# Substitutions in a nanobody against a Paenibacillus larvae ligase-domain protein

The target is the L-amino acid ligase C-terminal domain-containing protein from Paenibacillus larvae.

Target sequence: MGEDFDLRPTKKRGACIRFLLAEKGGTVRQWMGTENVMNIPGVVHFGFDKQVGDTVVMPPEKFMDFRLCYVIVEGDDTDDAILKAEQALANVRCMIE

Starting nanobody, numbered sequentially rather than by an antibody scheme: QVQLQESGGGLVQAGGSLRLSCAASGSFRSILFGGWYRQAPGKQRELVAHSTDTGRTFYADSVKGRFTISRDNAKNTVYLQMNSLKPEDTAVYYCNADVLLEDIRESDYWGQGTQVTVSS

Predicted complex (target, then binder):
């Protein structure tokens, strides 16, 4: 959670990072729904933690290995940034077998 | 620019409880605490508890039911409540977090660690 300030004319007030998390382990076979992520207002970065062919291991066996991709989003406040991040990832799918 | 500081460690008898804290300070836009790790002498650092950005939690089998991770977003602090402590819980405990910096760069940070010693 970042700091909340009154928006001044030159600064954004809210930001967040949000991950798409795997629900099971396996091998990544396909990414779908990634094309519109950067079109969601406020999204400043979209990054992949996994590529096709990578393995995914669930906690508690490995820490952090089930993170698939992420967005960094700015908004009017923290809640706005979170909502936009959820919208950006809503149709992103990662097929794992 | 960003520092994570663990506290709350110490010496406790088996069966006792401790609450660890990890507070973030410095200049950042947001922070996402990942969780708690521990390392005993001569052993690899291991995951103890993890919390996701949506609040889902995961625990190592050895601590499940005894330890609870939680956080206070207003204070930029993550906690580990440790109950029913055992001598095998003796270790240095570390927290980590993903930090979104002022220039919208993401970085992974680790604390310096706090010693927990459980005597029999």
């Amino acid at each position: 959670m970042g700091e909340d300030f009154d928006l001044r004319p030159t600064k954004k007030r809210g930001a967040c990072i949000r991950f798409l998390l795997a629900e099971k382990g396996g091998t990544v076979r396909q990414w779908m729904g990634t094309e519109n992520v950067m079109n969601i207002p406020g999204v400043v970065h979209f990054g992949f933690d996994k590529q096709v062919g990578d393995t995914v291991v669930m906690p508690p066996e490995k820490f952090m290995d089930f993170r698939l991709c992420y967005v960094i989003v700015e908004g009017d406040d923290t809640d706005d940034a979170i909502l936009k991040a959820e919208q950006a990832l809503a149709n992103v799918r990662c097929m794992i077998e | 620019q960003v520092q994570l500081q663990e506290s709350g460690g110490g010496l406790v008898q088996a069966g006792g409880s401790l609450r660890l804290s990890c507070a973030a300070s410095g200049s950042f836009r947001s922070i996402l605490f990942g969780g708690w790790y521990r390392q005993a002498p001569g052993k690899q650092r291991e995951l103890v508890a993890h919390s996701t950005d949506t609040g889902r939690t995961f625990y190592a089998d050895s601590v499940k039911g005894r330890f609870t991770i939680s956080r206070d977003n207003a204070k930029n602090t993550v906690y580990l409540q440790m109950n029913s402590l055992k001598p095998e819980d003796t270790a240095v405990y570390y927290c980590n977090a993903d930090v979104l910096l002022e220039d919208i760069r993401e970085s992974d940070y680790w604390g310096q660690g706090t010693q927990v010693t459980v005597s029999s």

All structures and outcomes here are computed predictions, and none has been tested at the bench.

1. L100F is favored by the calculation. In the binder's CDR3, Leu100 rests on the target's strand residues Ala15, Cys16 and Ile72. Phe100 keeps these contacts and adds Ile17, so the ring probably covers this hydrophobic patch more fully. The pose also shifts, bringing binder Phe33 against target Phe19, Met64 and Arg67. Meanwhile binder Arg29 loses its salt bridge to target Glu74, and binder Tyr37 and His50 leave target Phe63 and Phe66, respectively. The gain may therefore reflect the whole rearrangement. This variant becomes the working design.

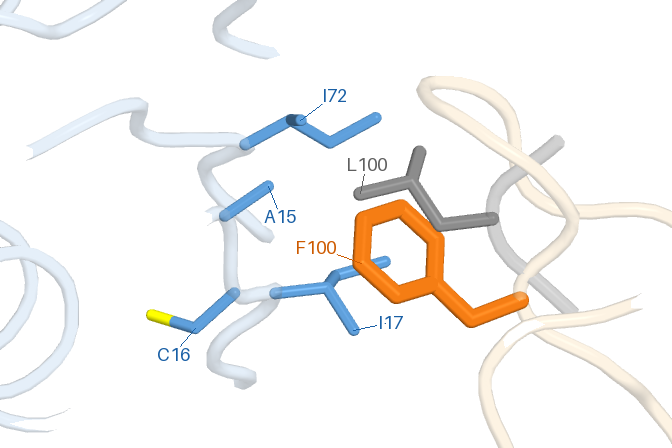
L100F beside target Ala15, Cys16, Ile17 and Ile72, with the old side chain gray, the new one orange and target residues blue. In every panel, a dashed line is a polar contact in that particular model; a bond that most other predictions lack is treated as absent in the text.

2. F100A is strongly disfavored. Where the binder's ring spans target Ala15, Cys16, Ile17 and Ile72, alanine offers only a methyl group, and the calculation finds no reliable pose. Leaving the patch uncovered is the likely cost. Phe100 stays.

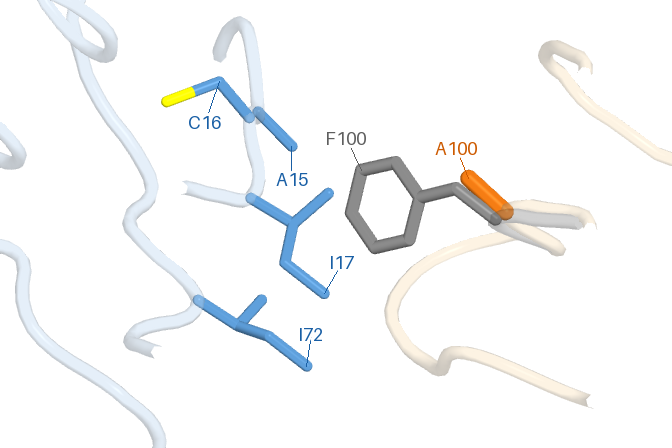
F100A laid onto the earlier design's pose, with target Ala15, Cys16, Ile17 and Ile72.

3. F58M is expected to hurt. Phe58, in the binder's CDR2, lies against Pro59, Phe63 and Phe66 in a target loop. With methionine, the binder's placement becomes uncertain. Methionine is hydrophobic too, but its flexible chain may be a poor substitute for a flat ring among proline and aromatic neighbors. Phe58 is kept.

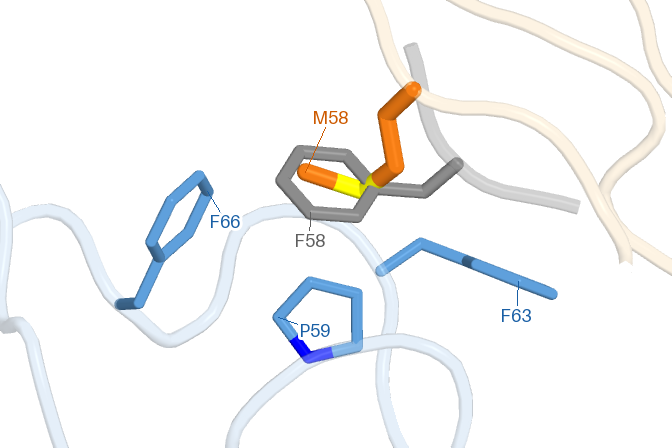
F58M near target Pro59, Phe63 and Phe66.

4. With D53N, the modelled interaction gets much weaker. Binder Asp53, also in CDR2, only grazes target Phe19 in the working design, yet the similarly sized, neutral asparagine leaves no dependable pose. So light a contact does not explain the loss, though the negative charge may matter. The substitution is dropped.

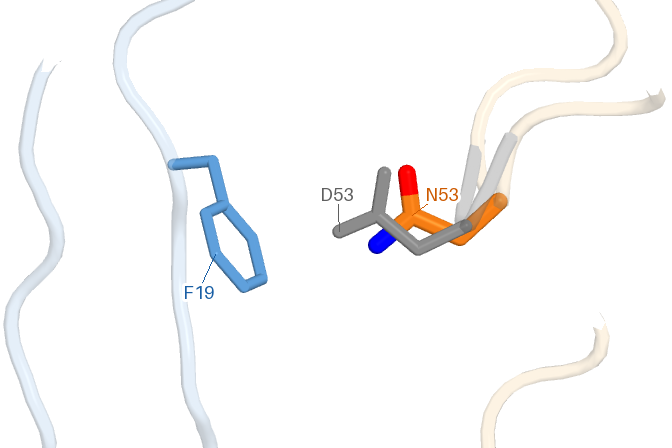
D53N laid onto the earlier design's pose, next to target Phe19.

5. D53K is also heavily disfavored. Lysine replaces the short acid near target Phe19 with a long, positive side chain, and no convincing complex emerges. Repulsion from the neighboring target Arg18 is possible, but could not account for the result with asparagine. Loss of the carboxylate is what the two variants share, and Asp53 stays.

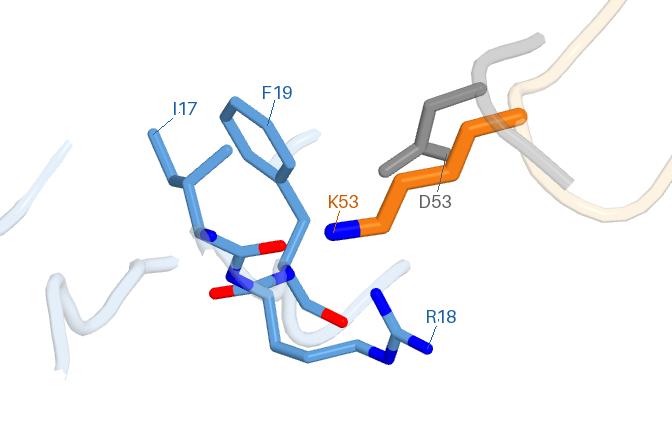
D53K laid onto the earlier design's pose, with target Ile17, Arg18 and Phe19.

6. L32T is strongly favored. In the binder's CDR1, Leu32 touches target Ile17 and Phe19, whereas the smaller threonine touches only Phe19. Around it, binder Phe33 and Thr52 gain contact with target Leu21, and binder Asp53 forms a hydrogen bond to the backbone of target Phe19, although binder Phe58 loses target Phe63. A shorter side chain plausibly lets CDR1 and CDR2 settle closer to this strand, so giving up one residue's contact can benefit its neighbors. The working design now carries L32T/L100F.

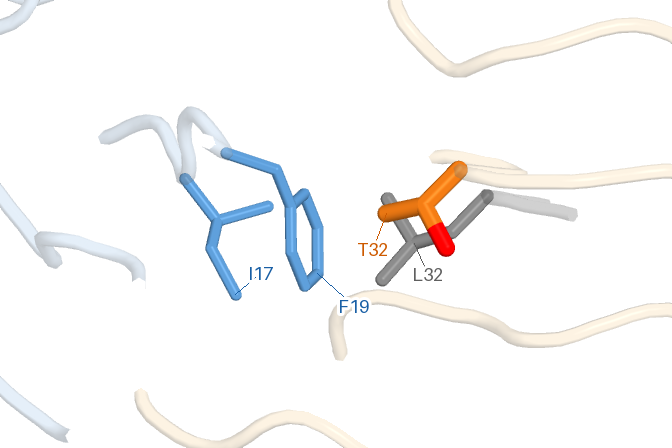
L32T beside target Ile17 and Phe19.

7. D53V is expected to hurt a great deal. Binder Asp53 now both leans on target Phe19 and hydrogen-bonds to its backbone, and with valine the calculation cannot place the binder with confidence. A nonpolar side chain cannot accept a hydrogen bond, which may contribute. The working design is unchanged.

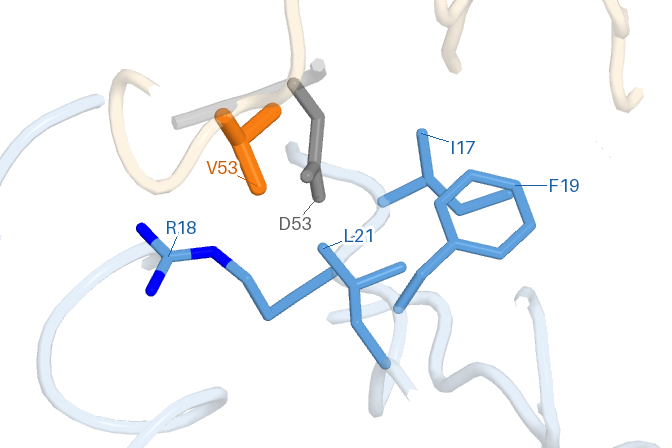
D53V among target Ile17, Arg18, Phe19 and Leu21.

8. F100Y makes the modelled interaction far weaker. Tyrosine adds just a hydroxyl to the binder ring that covers target Ala15, Cys16, Ile17 and Ile72, but no reliable pose remains. The patch may lack either room or a hydrogen-bonding partner for that group. Phe100 is retained.

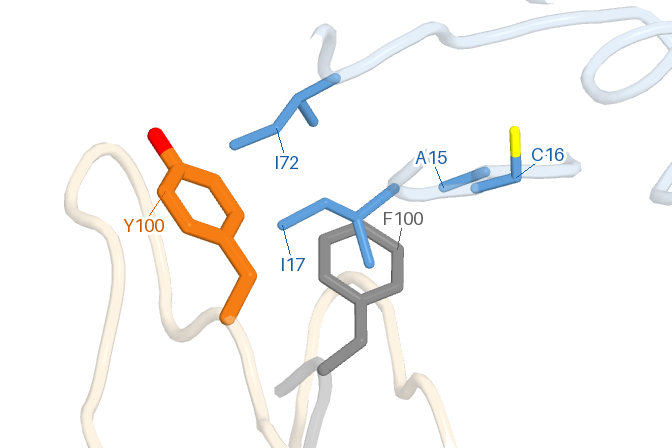
F100Y with target Ala15, Cys16, Ile17 and Ile72.

9. F100L is strongly disfavored by the calculation. Restoring the binder's original leucine in place of the ring on target Ala15, Cys16, Ile17 and Ile72 leaves the pose unresolved, although leucine did sit on this patch in the starting design. Context may explain the difference: Leu100 did not reach target Ile17 then, and binder position 32 has since given up that contact too. Phe100 stays.

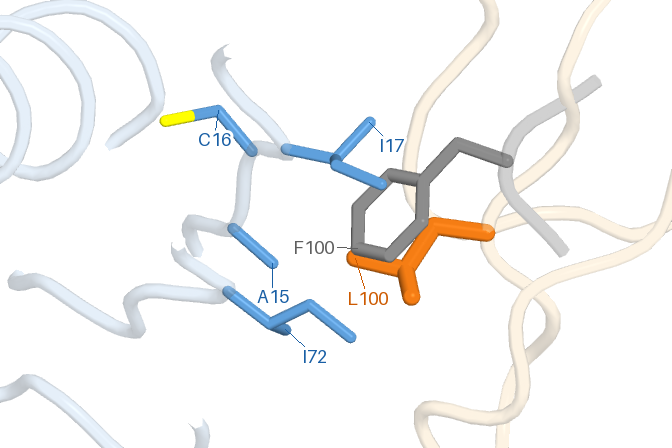
F100L with target Ala15, Cys16, Ile17 and Ile72.

10. D103Y leaves the modelled interaction essentially unchanged. Asp103, in the binder's CDR3, only brushes target Ile72, while tyrosine lies against target Ala15 and Glu74 and hydrogen-bonds to the latter. These additions bring no clear benefit, perhaps because contacts at the rim of an interface largely replace equally good ones with water. The substitution is not carried forward.

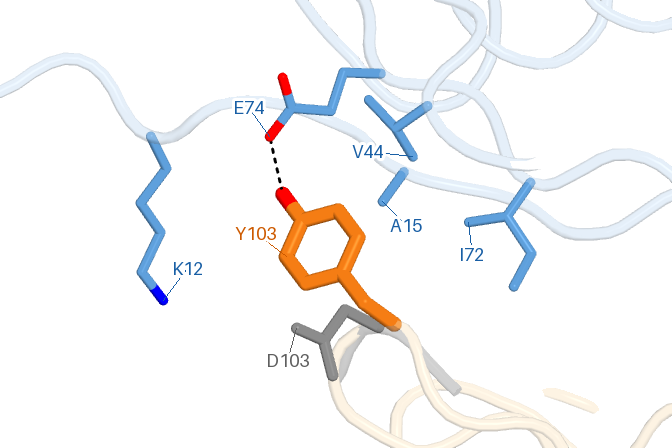
D103Y near target Lys12, Ala15, Val44, Ile72 and Glu74.

11. D53N, now in the presence of Thr32, is again expected to hurt badly. Binder Asp53 has its hydrogen bond to the backbone of target Phe19 in this setting, and asparagine could in principle make one too, yet no trustworthy pose results. Together with lysine and valine, this suggests that the charged carboxylate matters beyond size or polarity alone. Asp53 remains.

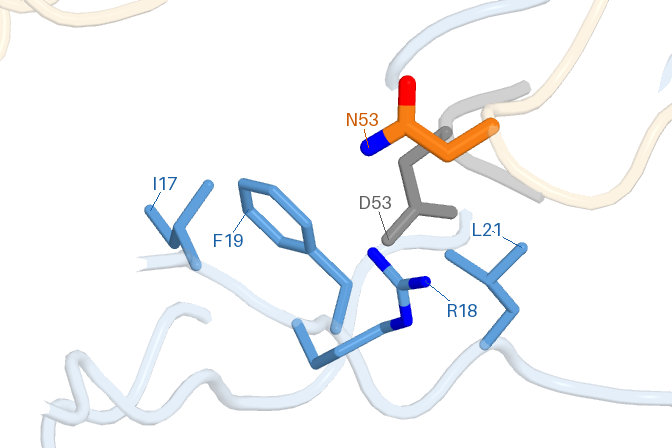
D53N laid onto the earlier design's pose, with target Ile17, Arg18, Phe19 and Leu21.

12. With F33V, the modelled interaction weakens sharply. Phe33, in the binder's CDR1, nestles among target Phe19, Leu21, Met64 and Arg67, but valine reaches only Met64. Binder Asp53 also loses its packing and hydrogen bond with target Phe19. It gains a salt bridge to target Arg18, and binder Thr32 picks up target Ile17, but these do not compensate. The ring appears to tie the target's strand and loop surfaces into one binding site, and it is kept.

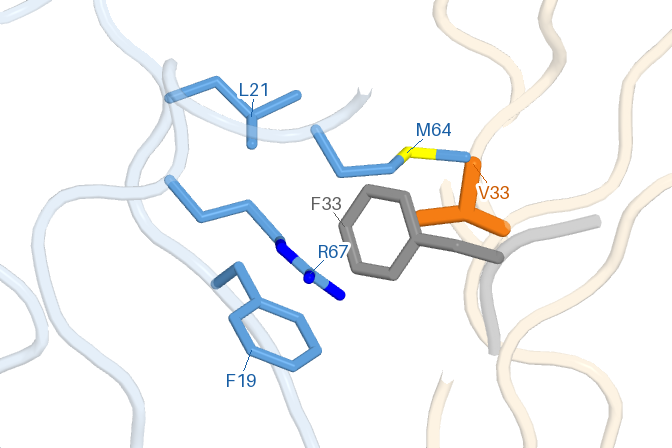
F33V among target Phe19, Leu21, Met64 and Arg67.

13. D98Y is heavily disfavored. Asp98, in the binder's CDR3, forms a salt bridge with target Arg67, and the tyrosine variant has no well-defined pose. The substitution removes the charge and adds bulk at once, so either could be responsible. Asp98 stays.

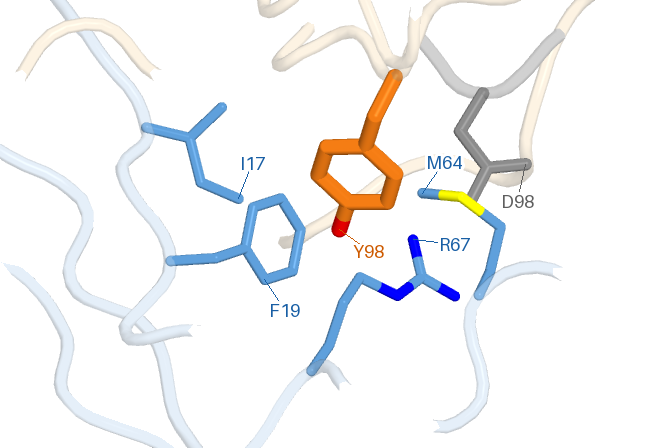
D98Y near target Ile17, Phe19, Met64 and Arg67.

14. F58R is expected to hurt. Binder Phe58 contacts target Pro59 and Phe66, whereas arginine holds only Pro59. Binder His50 moves onto target Phe66 without making up the difference. As with methionine, a flexible chain seems to suit this loop less well than an aromatic ring, so Phe58 is retained.

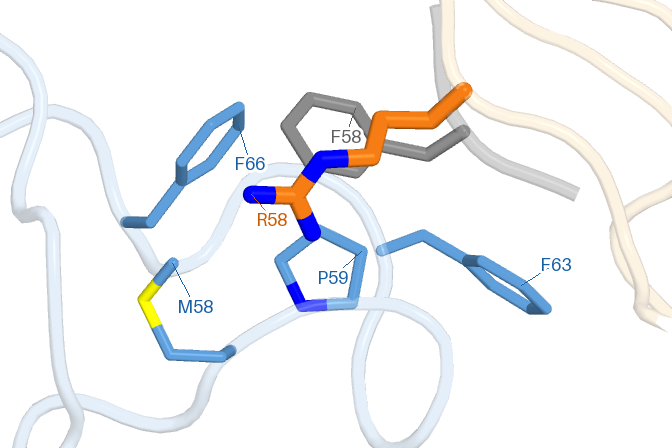
F58R beside target Met58, Pro59, Phe63 and Phe66.

15. R105Y makes the modelled interaction much weaker. Arg105, in the binder's CDR3, lies across target Ile17, Phe19 and Tyr70 and forms a salt bridge with target Asp49. It also sits close to the like-charged target Arg67. Tyrosine would remove that repulsion, but it yields no reliable pose. Arginine's combination of long-reaching packing and charge pairing probably outweighs the awkward neighbor, and it stays.

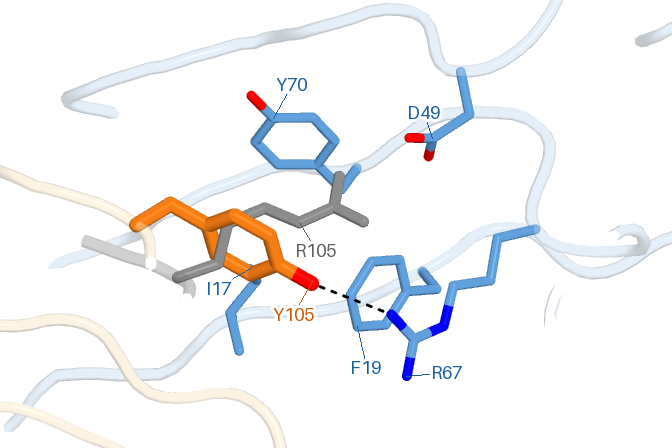
R105Y with target Ile17, Phe19, Asp49, Arg67 and Tyr70.

16. E102G is favored by the calculation. Glu102, in the binder's CDR3, makes only glancing contact with target Lys12 and Ala15, and glycine is similarly marginal near target Ala15 and Ile72. These contacts do not explain the gain. Glycine might let the loop turn more comfortably just beyond binder Phe100, but that is conjecture. The working design becomes L32T/L100F/E102G.

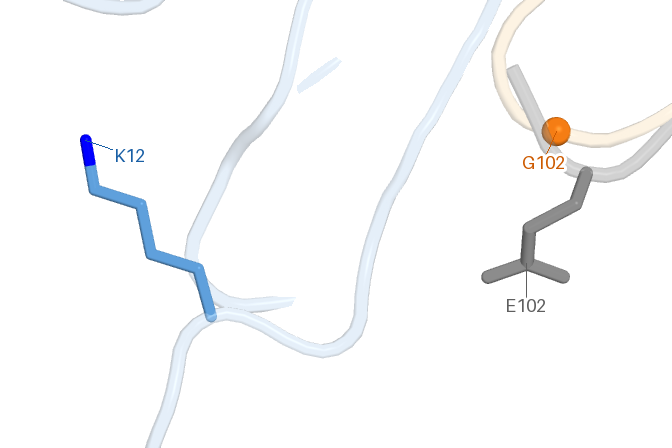
E102G near target Lys12.

17. F33Y is expected to hurt severely. Of the contacts binder Phe33 makes with target Phe19, Leu21, Met64 and Arg67, tyrosine retains only Met64. The added hydroxyl may prevent the ring from seating. Since the smaller valine loses the same contacts, the site seems selective for phenylalanine's size and nonpolar edge. Phe33 is kept.

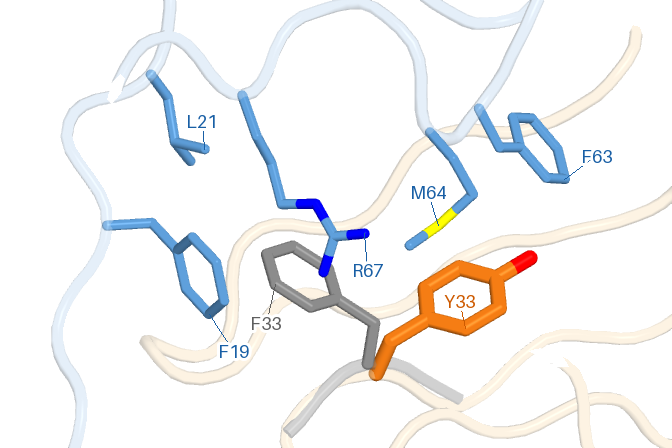
F33Y among target Phe19, Leu21, Phe63, Met64 and Arg67.

The best design overall carries L32T/L100F/E102G. The calculation favors it strongly over the starting nanobody and predicts its interface with confidence.

Final sequence: QVQLQESGGGLVQAGGSLRLSCAASGSFRSITFGGWYRQAPGKQRELVAHSTDTGRTFYADSVKGRFTISRDNAKNTVYLQMNSLKPEDTAVYYCNADVFLGDIRESDYWGQGTQVTVSS

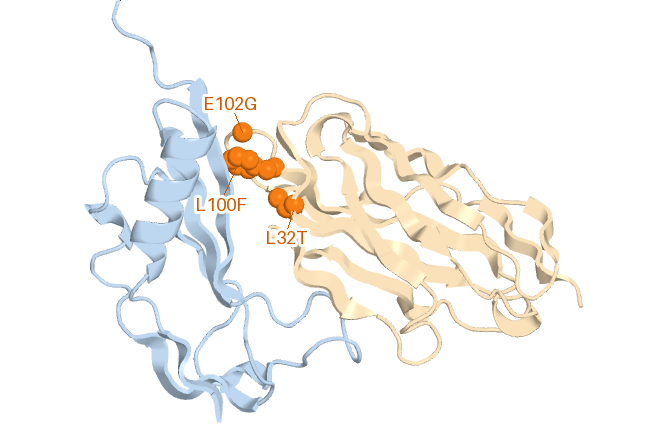
The final complex, with the target pale blue, the binder pale orange and the side chains that differ from the start as orange spheres.

For this target, the predictions favor phenylalanine at three binder positions: 100 over target Ala15, Cys16, Ile17 and Ile72; 33 among target Phe19, Leu21, Met64 and Arg67; and 58 against target Pro59 and Phe66. They also favor keeping the binder's Asp53 at the backbone of target Phe19, Asp98 paired with target Arg67, and Arg105 paired with target Asp49. Beside these anchors, less bulk is preferred, with threonine at 32 and glycine at 102. Binder Tyr37, Leu47 and His50 contact target Phe63 in the final model, but their importance is untested.

The calculation argues against smaller side chains or tyrosine at binder positions 33 and 100, methionine or arginine at 58, and the tested replacements of the charged residues at 53, 98 and 105. Extra contact at the rim, as with tyrosine at 103, is predicted to add little.